The target is a DUF2294 family protein from an Actinomycetes bacterium.

Target sequence: MPTTNQGARRADELRAISDAISRITRDGTGRGPVHARAIRDDDAVVVLLSGGLTKGEQSLVDDGRPDAVLALRREFQDLLRPEYVAAVEEITGRRVVTFMSTNTTMPDHAAEIFLLGDALEPAPDAG

Starting antibody Fv, with VH and VL each numbered sequentially: VH: EVQLVESGGGLVRPGRSLRLSCTVSGFTFSSYQMSWVRQAPGKGLEWISFIRIKRFFGTKEYAASVKGRFTISRDDSKNIAYLQMNSLKTEDTAVYYCTRNGGEFIGGRYISGMLVWGQGTTVTVSS VL: DIQMTQSPSSLSASVGDRVTITCRTSQDIRYELAWYQQKPGKAPKLLIFDADKLHTGVPSRFSGSGSGTVFTLTISSLQPEDFAAYYCQQDFDMPYTFGQGTRLEIK

The two are predicted to dock like this:
Amino acid sequence: MPTTNQGARRADELRAISDAISRITRDGTGRGPVHARAIRDDDAVVVLLSGGLTKGEQSLVDDGRPDAVLALRREFQDLLRPEYVAAVEEITGRRVVTFMSTNTTMPDHAAEIFLLGDALEPAPDAG
Amino acid sequence: EVQLVESGGGLVRPGRSLRLSCTVSGFTFSSYQMSWVRQAPGKGLEWISFIRIKRFFGTKEYAASVKGRFTISRDDSKNIAYLQMNSLKTEDTAVYYCTRNGGEFIGGRYISGMLVWGQGTTVTVSS
Amino acid sequence: DIQMTQSPSSLSASVGDRVTITCRTSQDIRYELAWYQQKPGKAPKLLIFDADKLHTGVPSRFSGSGSGTVFTLTISSLQPEDFAAYYCQQDFDMPYTFGQGTRLEIK
């Protein structure tokens, strides 16, 4: 049977992941998501975000230009990839083998998906 | 010894221009986003501008109070951030601080906020 | 823009007192709120980020709490060096905004 300690540690880990992804997104785009939630099955982490479009992006959606917003978000997600991957590796202690990302605009949702591989070795001590 | 040093403040007449500089040392400047924050005499803090790193296309953000009049910029090769202030008004009188925005990942946490501040430079706009 | 309202605007307190400062936001910012201390003639200094996380080197008598639209900064046992202005700041959505400040004076 799984223990309460195991469940509590996984919940703390998921919260740390969603917090990190939210902050990295805010730093890159200028706006934090209204909601962020991480879920995990063994080797997959999914972070679901909502309410993350900036005012400028929302204006483009409202003006009938959602494809422009999706293209911009693809560029941001490619640029944020190193920080996203580093955060998930740091928190989970596992290598990220694959990162996938997608958005919708109506409704405003994003998914950041991480497939995990082998455990990372701790950095060597200086002495 | 992380250090930010503002310069270029002074006494100017309304309608004139002034350029502030923020000289940076002790960290890899090109890896950090920067803000300008001002404080009018006897008043609170007002964030006025933000510039992203080159990886995020060096995009810029402004408070409404200065938008269209002030321009933030950076020269990563010289480790200097700038604030070009045009069409100055008496209400722009303030101490101007440059700040290094967060983005450090320490101990499984993404540290956010304005972690490092300069000493400030004073701009006085009066006739 | 997200409006930030601090209360009280000023207070006087004695060494050893417990002091609480409140920051209210005009919209839900989750936990993306920082607290800064500014001593007279000095630049501001980060105390707390993400509502309740103490920045390195900040004394443990400082603590933060709250989420959504109401946040508090607490000093559990006021010391003479805590005489300063305190500002909340949201970093949820640009433009980033500060509260108007709370001036803490020692009696």

Every structure described here, and every gain, loss or tie, is a computational estimate rather than a measurement.

## Step 1: VL Tyr96

The first step changed VL tyrosine 96, in CDR-L3, to arginine. The tyrosine lay against the target's Arg26 and hydrogen-bonded to it.

Predicted binding was essentially unchanged, so the starting design remained the template, the best design so far and the basis for the next step. The arginine reached the backbone of target Gly30, but also put a positive charge beside Arg26. The new hydrogen bond and the repulsion may have roughly cancelled.

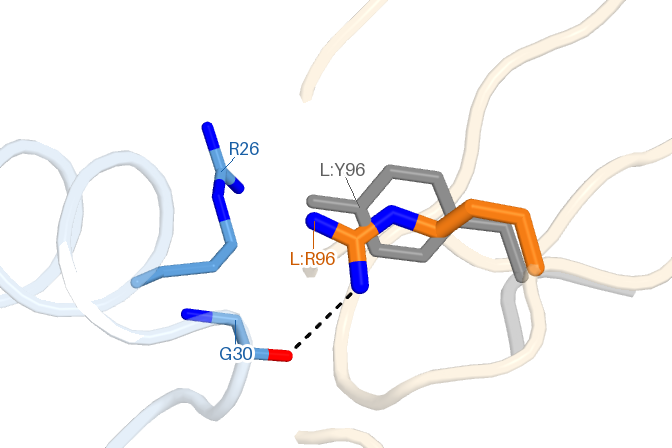
VL tyrosine 96 to arginine near target Arg26 and Gly30, with the old side chain in gray, the new one in orange and target residues in blue. In every panel, a dashed line is a polar contact in that particular model; the description keeps to bonds found in a majority of the models.

## Step 2: VH Ile106 and Tyr110

Two CDR-H3 changes came together: VH isoleucine 106 to tyrosine and VH tyrosine 110 to tryptophan. Ile106 had no consistent target contact. Tyr110 rested on a target helix at Ala20, Arg23 and Ile24, and hydrogen-bonded to Asp27.

The pair ranked far lower and was dropped. The variant could not be placed reliably on the target. Tryptophan is bulkier than tyrosine and lacks its hydroxyl, so it may have fitted poorly, though the change at 106 could also have been responsible.

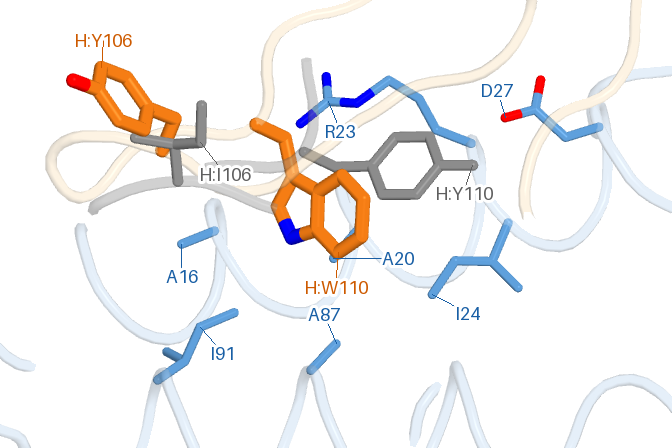
VH isoleucine 106 to tyrosine and tyrosine 110 to tryptophan, with target residues including Ala20, Arg23, Ile24 and Asp27.

## Step 3: VH Phe105 and Tyr110

VH tyrosine 110 to tryptophan was next paired with VH phenylalanine 105 to leucine. Phe105, also in CDR-H3, covered Ala87, Glu90 and Ile91 on another target helix.

This variant was predicted to bind more weakly, and the template stayed. Again there was no trustworthy pose. Leucine might have covered less of the helix than the ring did, but tryptophan was common to both setbacks, so the causes could not be separated.

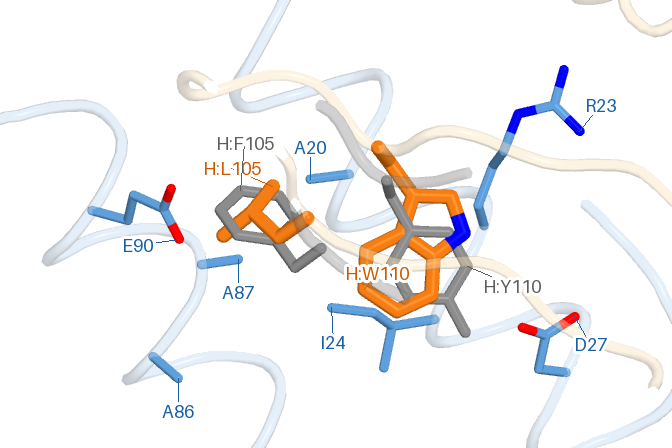
VH phenylalanine 105 to leucine and tyrosine 110 to tryptophan, with target residues including Arg23, Ile24, Ala87 and Glu90.

## Step 4: VH Phe105 and VL Asp50

VH phenylalanine 105 to arginine was combined with VL aspartate 50 to glutamate. Phe105 sat on the patch around target Ala87 and Ile91, while Asp50, in CDR-L2, formed a salt bridge with target Arg23.

The combination came out far behind in the prediction and was discarded, its binding geometry uncertain. A charge may have been unwelcome on that largely nonpolar patch, even with Glu90 nearby, or the longer glutamate may have misaligned the salt bridge.

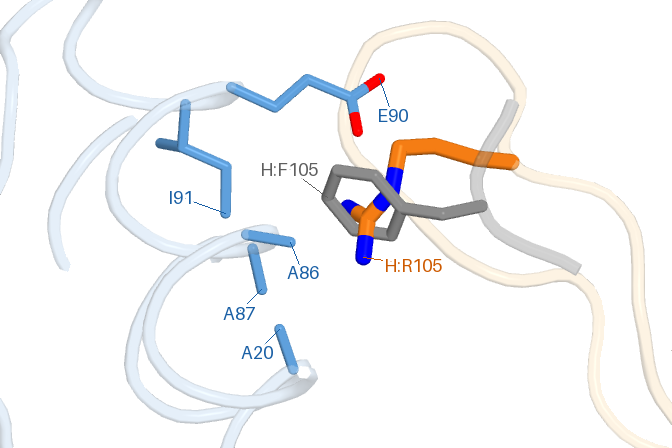
VH phenylalanine 105 to arginine, with target residues including Ala87, Glu90 and Ile91.

## Step 5: VH Gly108 and VL Phe92

This step changed VH glycine 108 to leucine and VL phenylalanine 92 to leucine. Gly108, in CDR-H3, only grazed target Ala16, Glu90 and Ile91. Phe92, in CDR-L3, lay along the target's Gly32, Pro33 and Val34, with a backbone-to-backbone hydrogen bond to Gly32.

Together they were predicted to boost binding greatly, and both entered the template. Leu108 still made only glancing contact. Leu92 kept the hydrogen bond and the packing at Gly32 but left Pro33 and Val34, and VL Asp28 now met Val34. A smaller side chain may have let CDR-L3 settle more comfortably, but the contacts did not explain so large a gain or show which leucine supplied it.

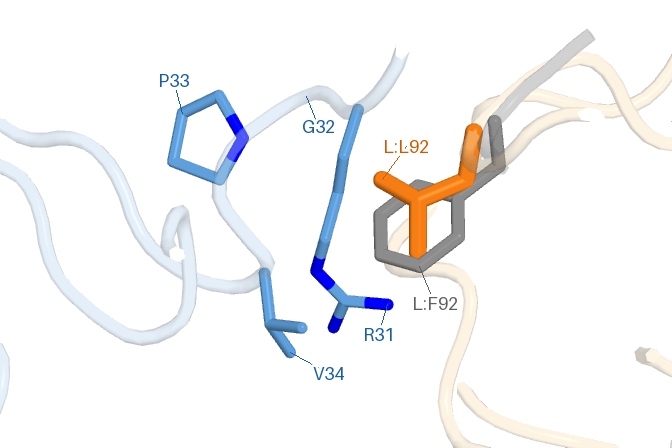
VL phenylalanine 92 to leucine beside target Arg31, Gly32, Pro33 and Val34.

## Step 6: VH Gln33

In CDR-H1, VH glutamine 33 was changed to asparagine. The glutamine made only faint contact with target Asp27.

The shorter amide was predicted to diminish binding and was not kept. It brushed Asp27 much as before, while contacts shifted elsewhere: VL Asp28 and Arg30 left target Val34, and VH Arg109 came near the like-charged Arg23. Glutamine's extra reach may have mattered, though the local contacts gave no clear reason.

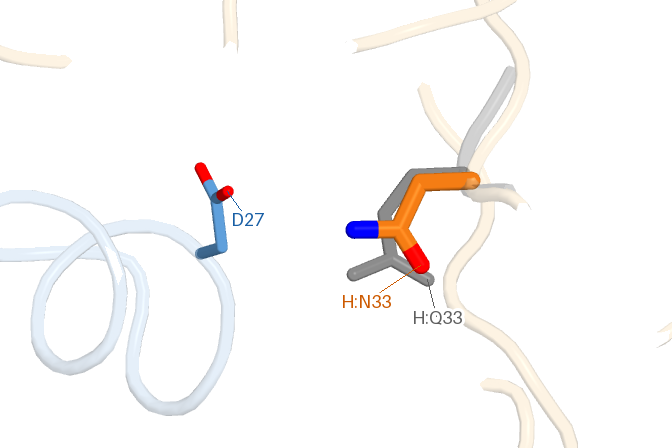
VH glutamine 33 to asparagine next to target Asp27.

## Step 7: VH Leu108 and Tyr110

Here VH leucine 108 to threonine accompanied VH tyrosine 110 to valine. Leu108 skimmed target Ala16, Glu90 and Ile91. Tyr110 lay on Ala20, Arg23 and Ile24, with a hydrogen bond from its backbone to Arg23.

Predicted binding fell sharply, and neither change was retained. Thr108 grazed only Ala16. Val110 still touched Ala20 and Arg23 but lost Ile24 and the hydrogen bond, suggesting that it was too short to stand in for the ring.

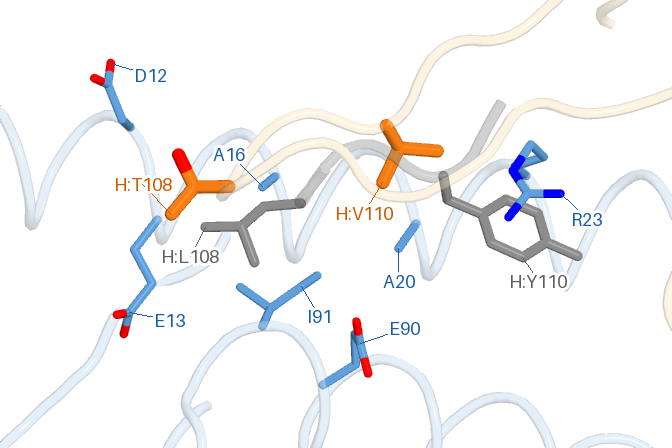
VH leucine 108 to threonine and tyrosine 110 to valine, with target residues including Ala16, Ala20, Arg23 and Ile91.

## Step 8: VH Gln33 and Leu108

VH glutamine 33 to asparagine returned, now with VH leucine 108 to glycine. Both old residues made light contact, Gln33 with target Asp27 and Leu108 with Ala16, Glu90 and Ile91.

The variant ranked lower, leaving the template in place. Asn33 stayed near Asp27, and Gly108 brushed only Ala16. Asparagine alone had cost a broadly similar amount, which hinted that the gain in step 5 owed more to VL Leu92 than to VH Leu108.

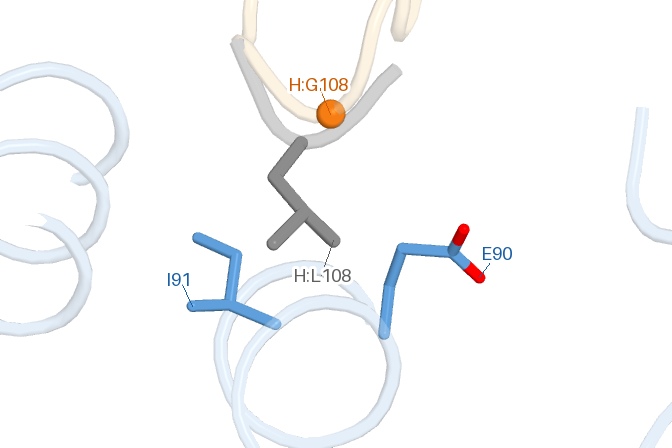
VH leucine 108 to glycine near target Glu90 and Ile91.

## Step 9: VL Arg30

VL arginine 30, in CDR-L1, was changed to serine. The arginine formed a salt bridge with target Asp19, hydrogen-bonded to Ser22 and leaned on Val34.

The two designs came out level in the prediction, and the template kept its arginine. Serine still touched Val34 and hydrogen-bonded to its backbone, while VL Glu32 gained a salt bridge with target Arg26. These contacts may have offset the lost ones.

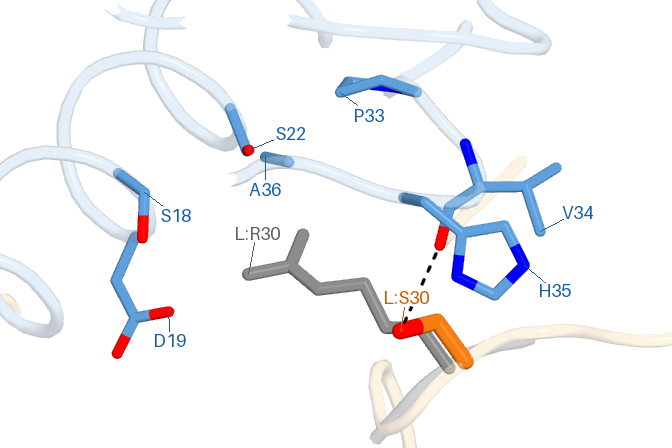
VL arginine 30 to serine, with target residues including Asp19, Ser22 and Val34.

## Step 10: VL Pro95

The next change was VL proline 95 to lysine. This CDR-L3 proline sat just within reach of target Lys55.

Lysine was predicted to bind much more weakly and was set aside. No dependable pose emerged. Proline at this position often holds CDR-L3 in shape, so its loss may have disturbed the loop, and a positive charge near Lys55 could have added to the cost.

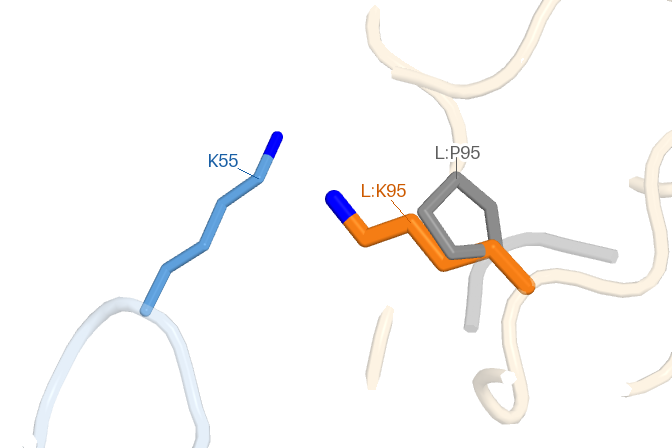
VL proline 95 to lysine near target Lys55.

## Step 11: VH Leu108 and VL Asp28

VH leucine 108 to threonine was tried with VL aspartate 28 to threonine. Leu108 lightly touched target Ala16, Glu90 and Ile91, and Asp28, in CDR-L1, rested against Val34.

The ranking hardly moved, so the template was unchanged. Thr108 packed against Ile91, and Thr28 kept the Val34 contact. Unless their effects cancelled, both positions tolerated threonine, which pointed to VH Val110 as the main problem in step 7.

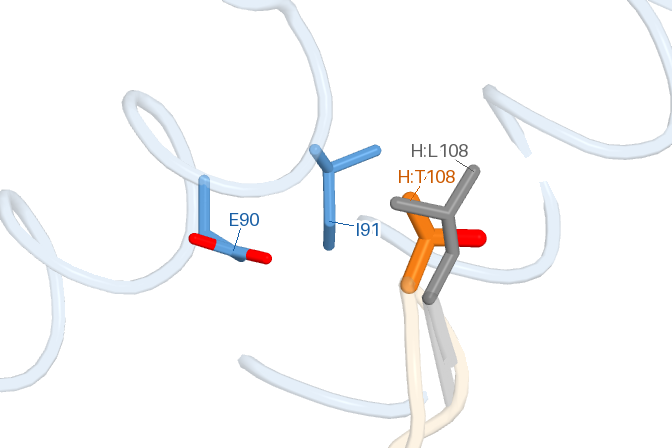
VH leucine 108 to threonine beside target Glu90 and Ile91.

## Step 12: VL Asp93

In CDR-L3, VL aspartate 93 was changed to leucine. The aspartate lay against target Arg31 and formed salt bridges with both Arg31 and Lys55.

The leucine variant was predicted to bind more tightly and became the template. Leu93 gave up both salt bridges and settled on target Pro33, while the backbone hydrogen bond of VL Leu92 moved from Gly32 to Arg26. Exposed salt bridges often contribute little because water competes for the charges, so covering the nonpolar proline ring may have been the better trade.

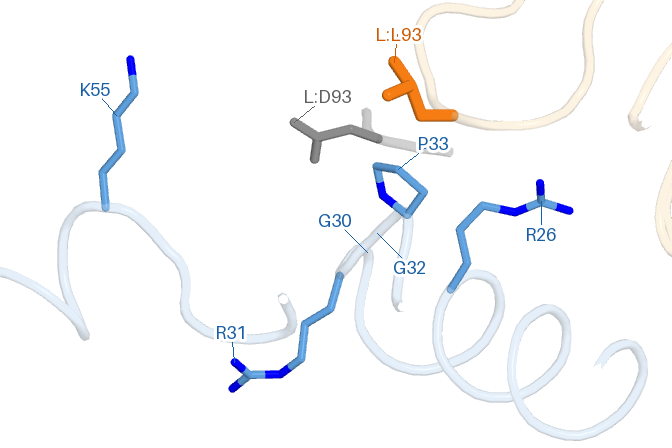
VL aspartate 93 to leucine, with target residues including Arg26, Arg31, Pro33 and Lys55.

## Step 13: VH Phe105 and Arg109

This step paired VH phenylalanine 105 to lysine with VH arginine 109 to aspartate. Phe105 covered target Ala87, Glu90 and Ile91. Arg109, also in CDR-H3, formed a salt bridge with Asp19 but lay close to the positive Arg23.

The pair ranked far lower and was not carried forward. The pose was too uncertain to read contacts from. Lysine may have suited the nonpolar patch poorly, and aspartate could have turned attraction to Asp19 into repulsion.

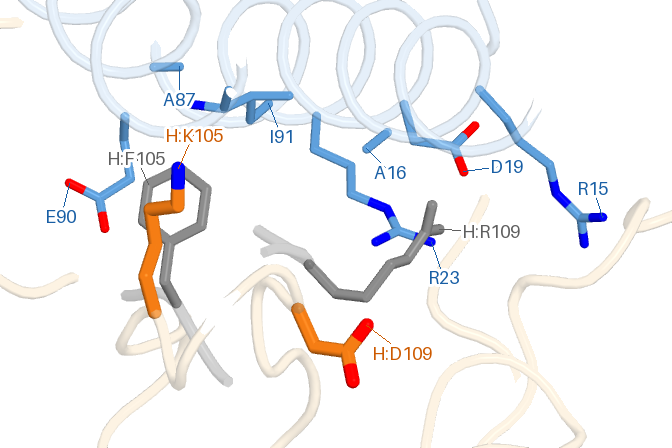
VH phenylalanine 105 to lysine and arginine 109 to aspartate, laid onto the earlier design's pose, with target residues including Asp19, Arg23, Ala87 and Ile91.

## Step 14: VL Asp50

VL aspartate 50, still salt-bridged to target Arg23, was changed to tryptophan.

This single change was predicted to diminish binding severely, and the template stood. The variant had no reliable placement. Tryptophan removed the countercharge and added considerable bulk. Together with the glutamate variant in step 4, this suggested a need for a short acidic side chain.

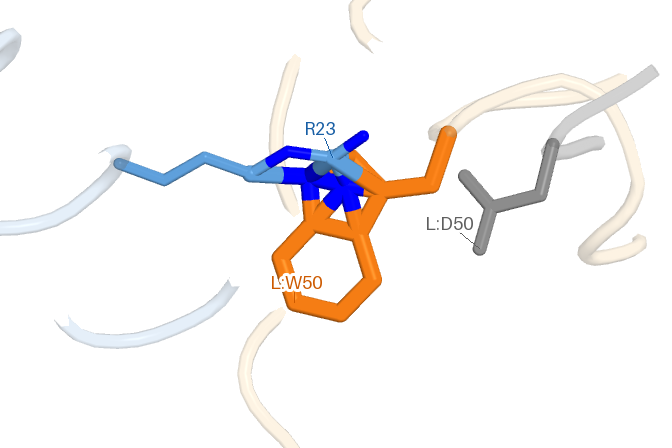
VL aspartate 50 to tryptophan next to target Arg23.

## What the predictions favor

The best design came from step 12 and carried three changes: VH glycine 108 to leucine, VL phenylalanine 92 to leucine and VL aspartate 93 to leucine. It ranked far higher than the start, with moderate confidence in its modelled interface.

Final sequence: VH: EVQLVESGGGLVRPGRSLRLSCTVSGFTFSSYQMSWVRQAPGKGLEWISFIRIKRFFGTKEYAASVKGRFTISRDDSKNIAYLQMNSLKTEDTAVYYCTRNGGEFIGLRYISGMLVWGQGTTVTVSS VL: DIQMTQSPSSLSASVGDRVTITCRTSQDIRYELAWYQQKPGKAPKLLIFDADKLHTGVPSRFSGSGSGTVFTLTISSLQPEDFAAYYCQQDLLMPYTFGQGTRLEIK

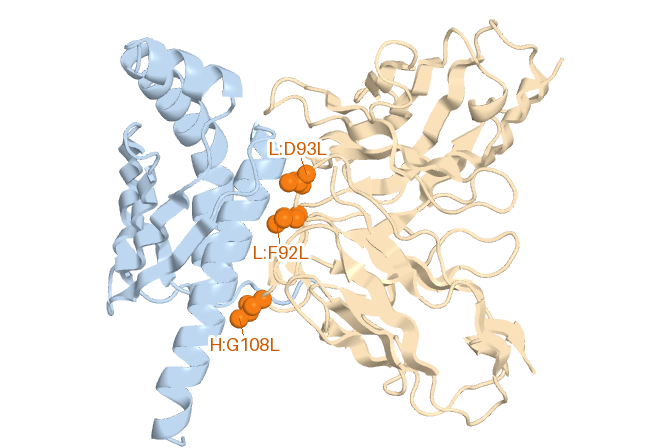
The whole final complex, with the target in pale blue, the binder in pale orange and side chains that differ from the start as orange spheres.

On the target's helices, the predictions favored aromatic cover: VH Tyr110 over Ala20, Arg23 and Ile24, and VH Phe105 over Ala87, Glu90 and Ile91. Every variant that replaced either ranked lower, although each carried a second change. VH Phe56 and Phe57 covered target Leu79 but were never varied.

Charged partners completed the modelled interface. VL Asp50 and Glu32 paired with target Arg23, VH Arg109 and VL Arg30 with Asp19, and VH Arg55 with Glu83. Beside target Pro33, the predictions favored leucines at VL 92 and 93, even at the expense of salt bridges. VH 108 and VL 28, 30 and 96 appeared more forgiving.

The predictions argued against shortening VH Gln33, putting lysine in place of VL Pro95 or putting bulk in place of VL Asp50. With less certainty, they also disfavored a positive charge at VH 105 and either tryptophan or valine at VH 110.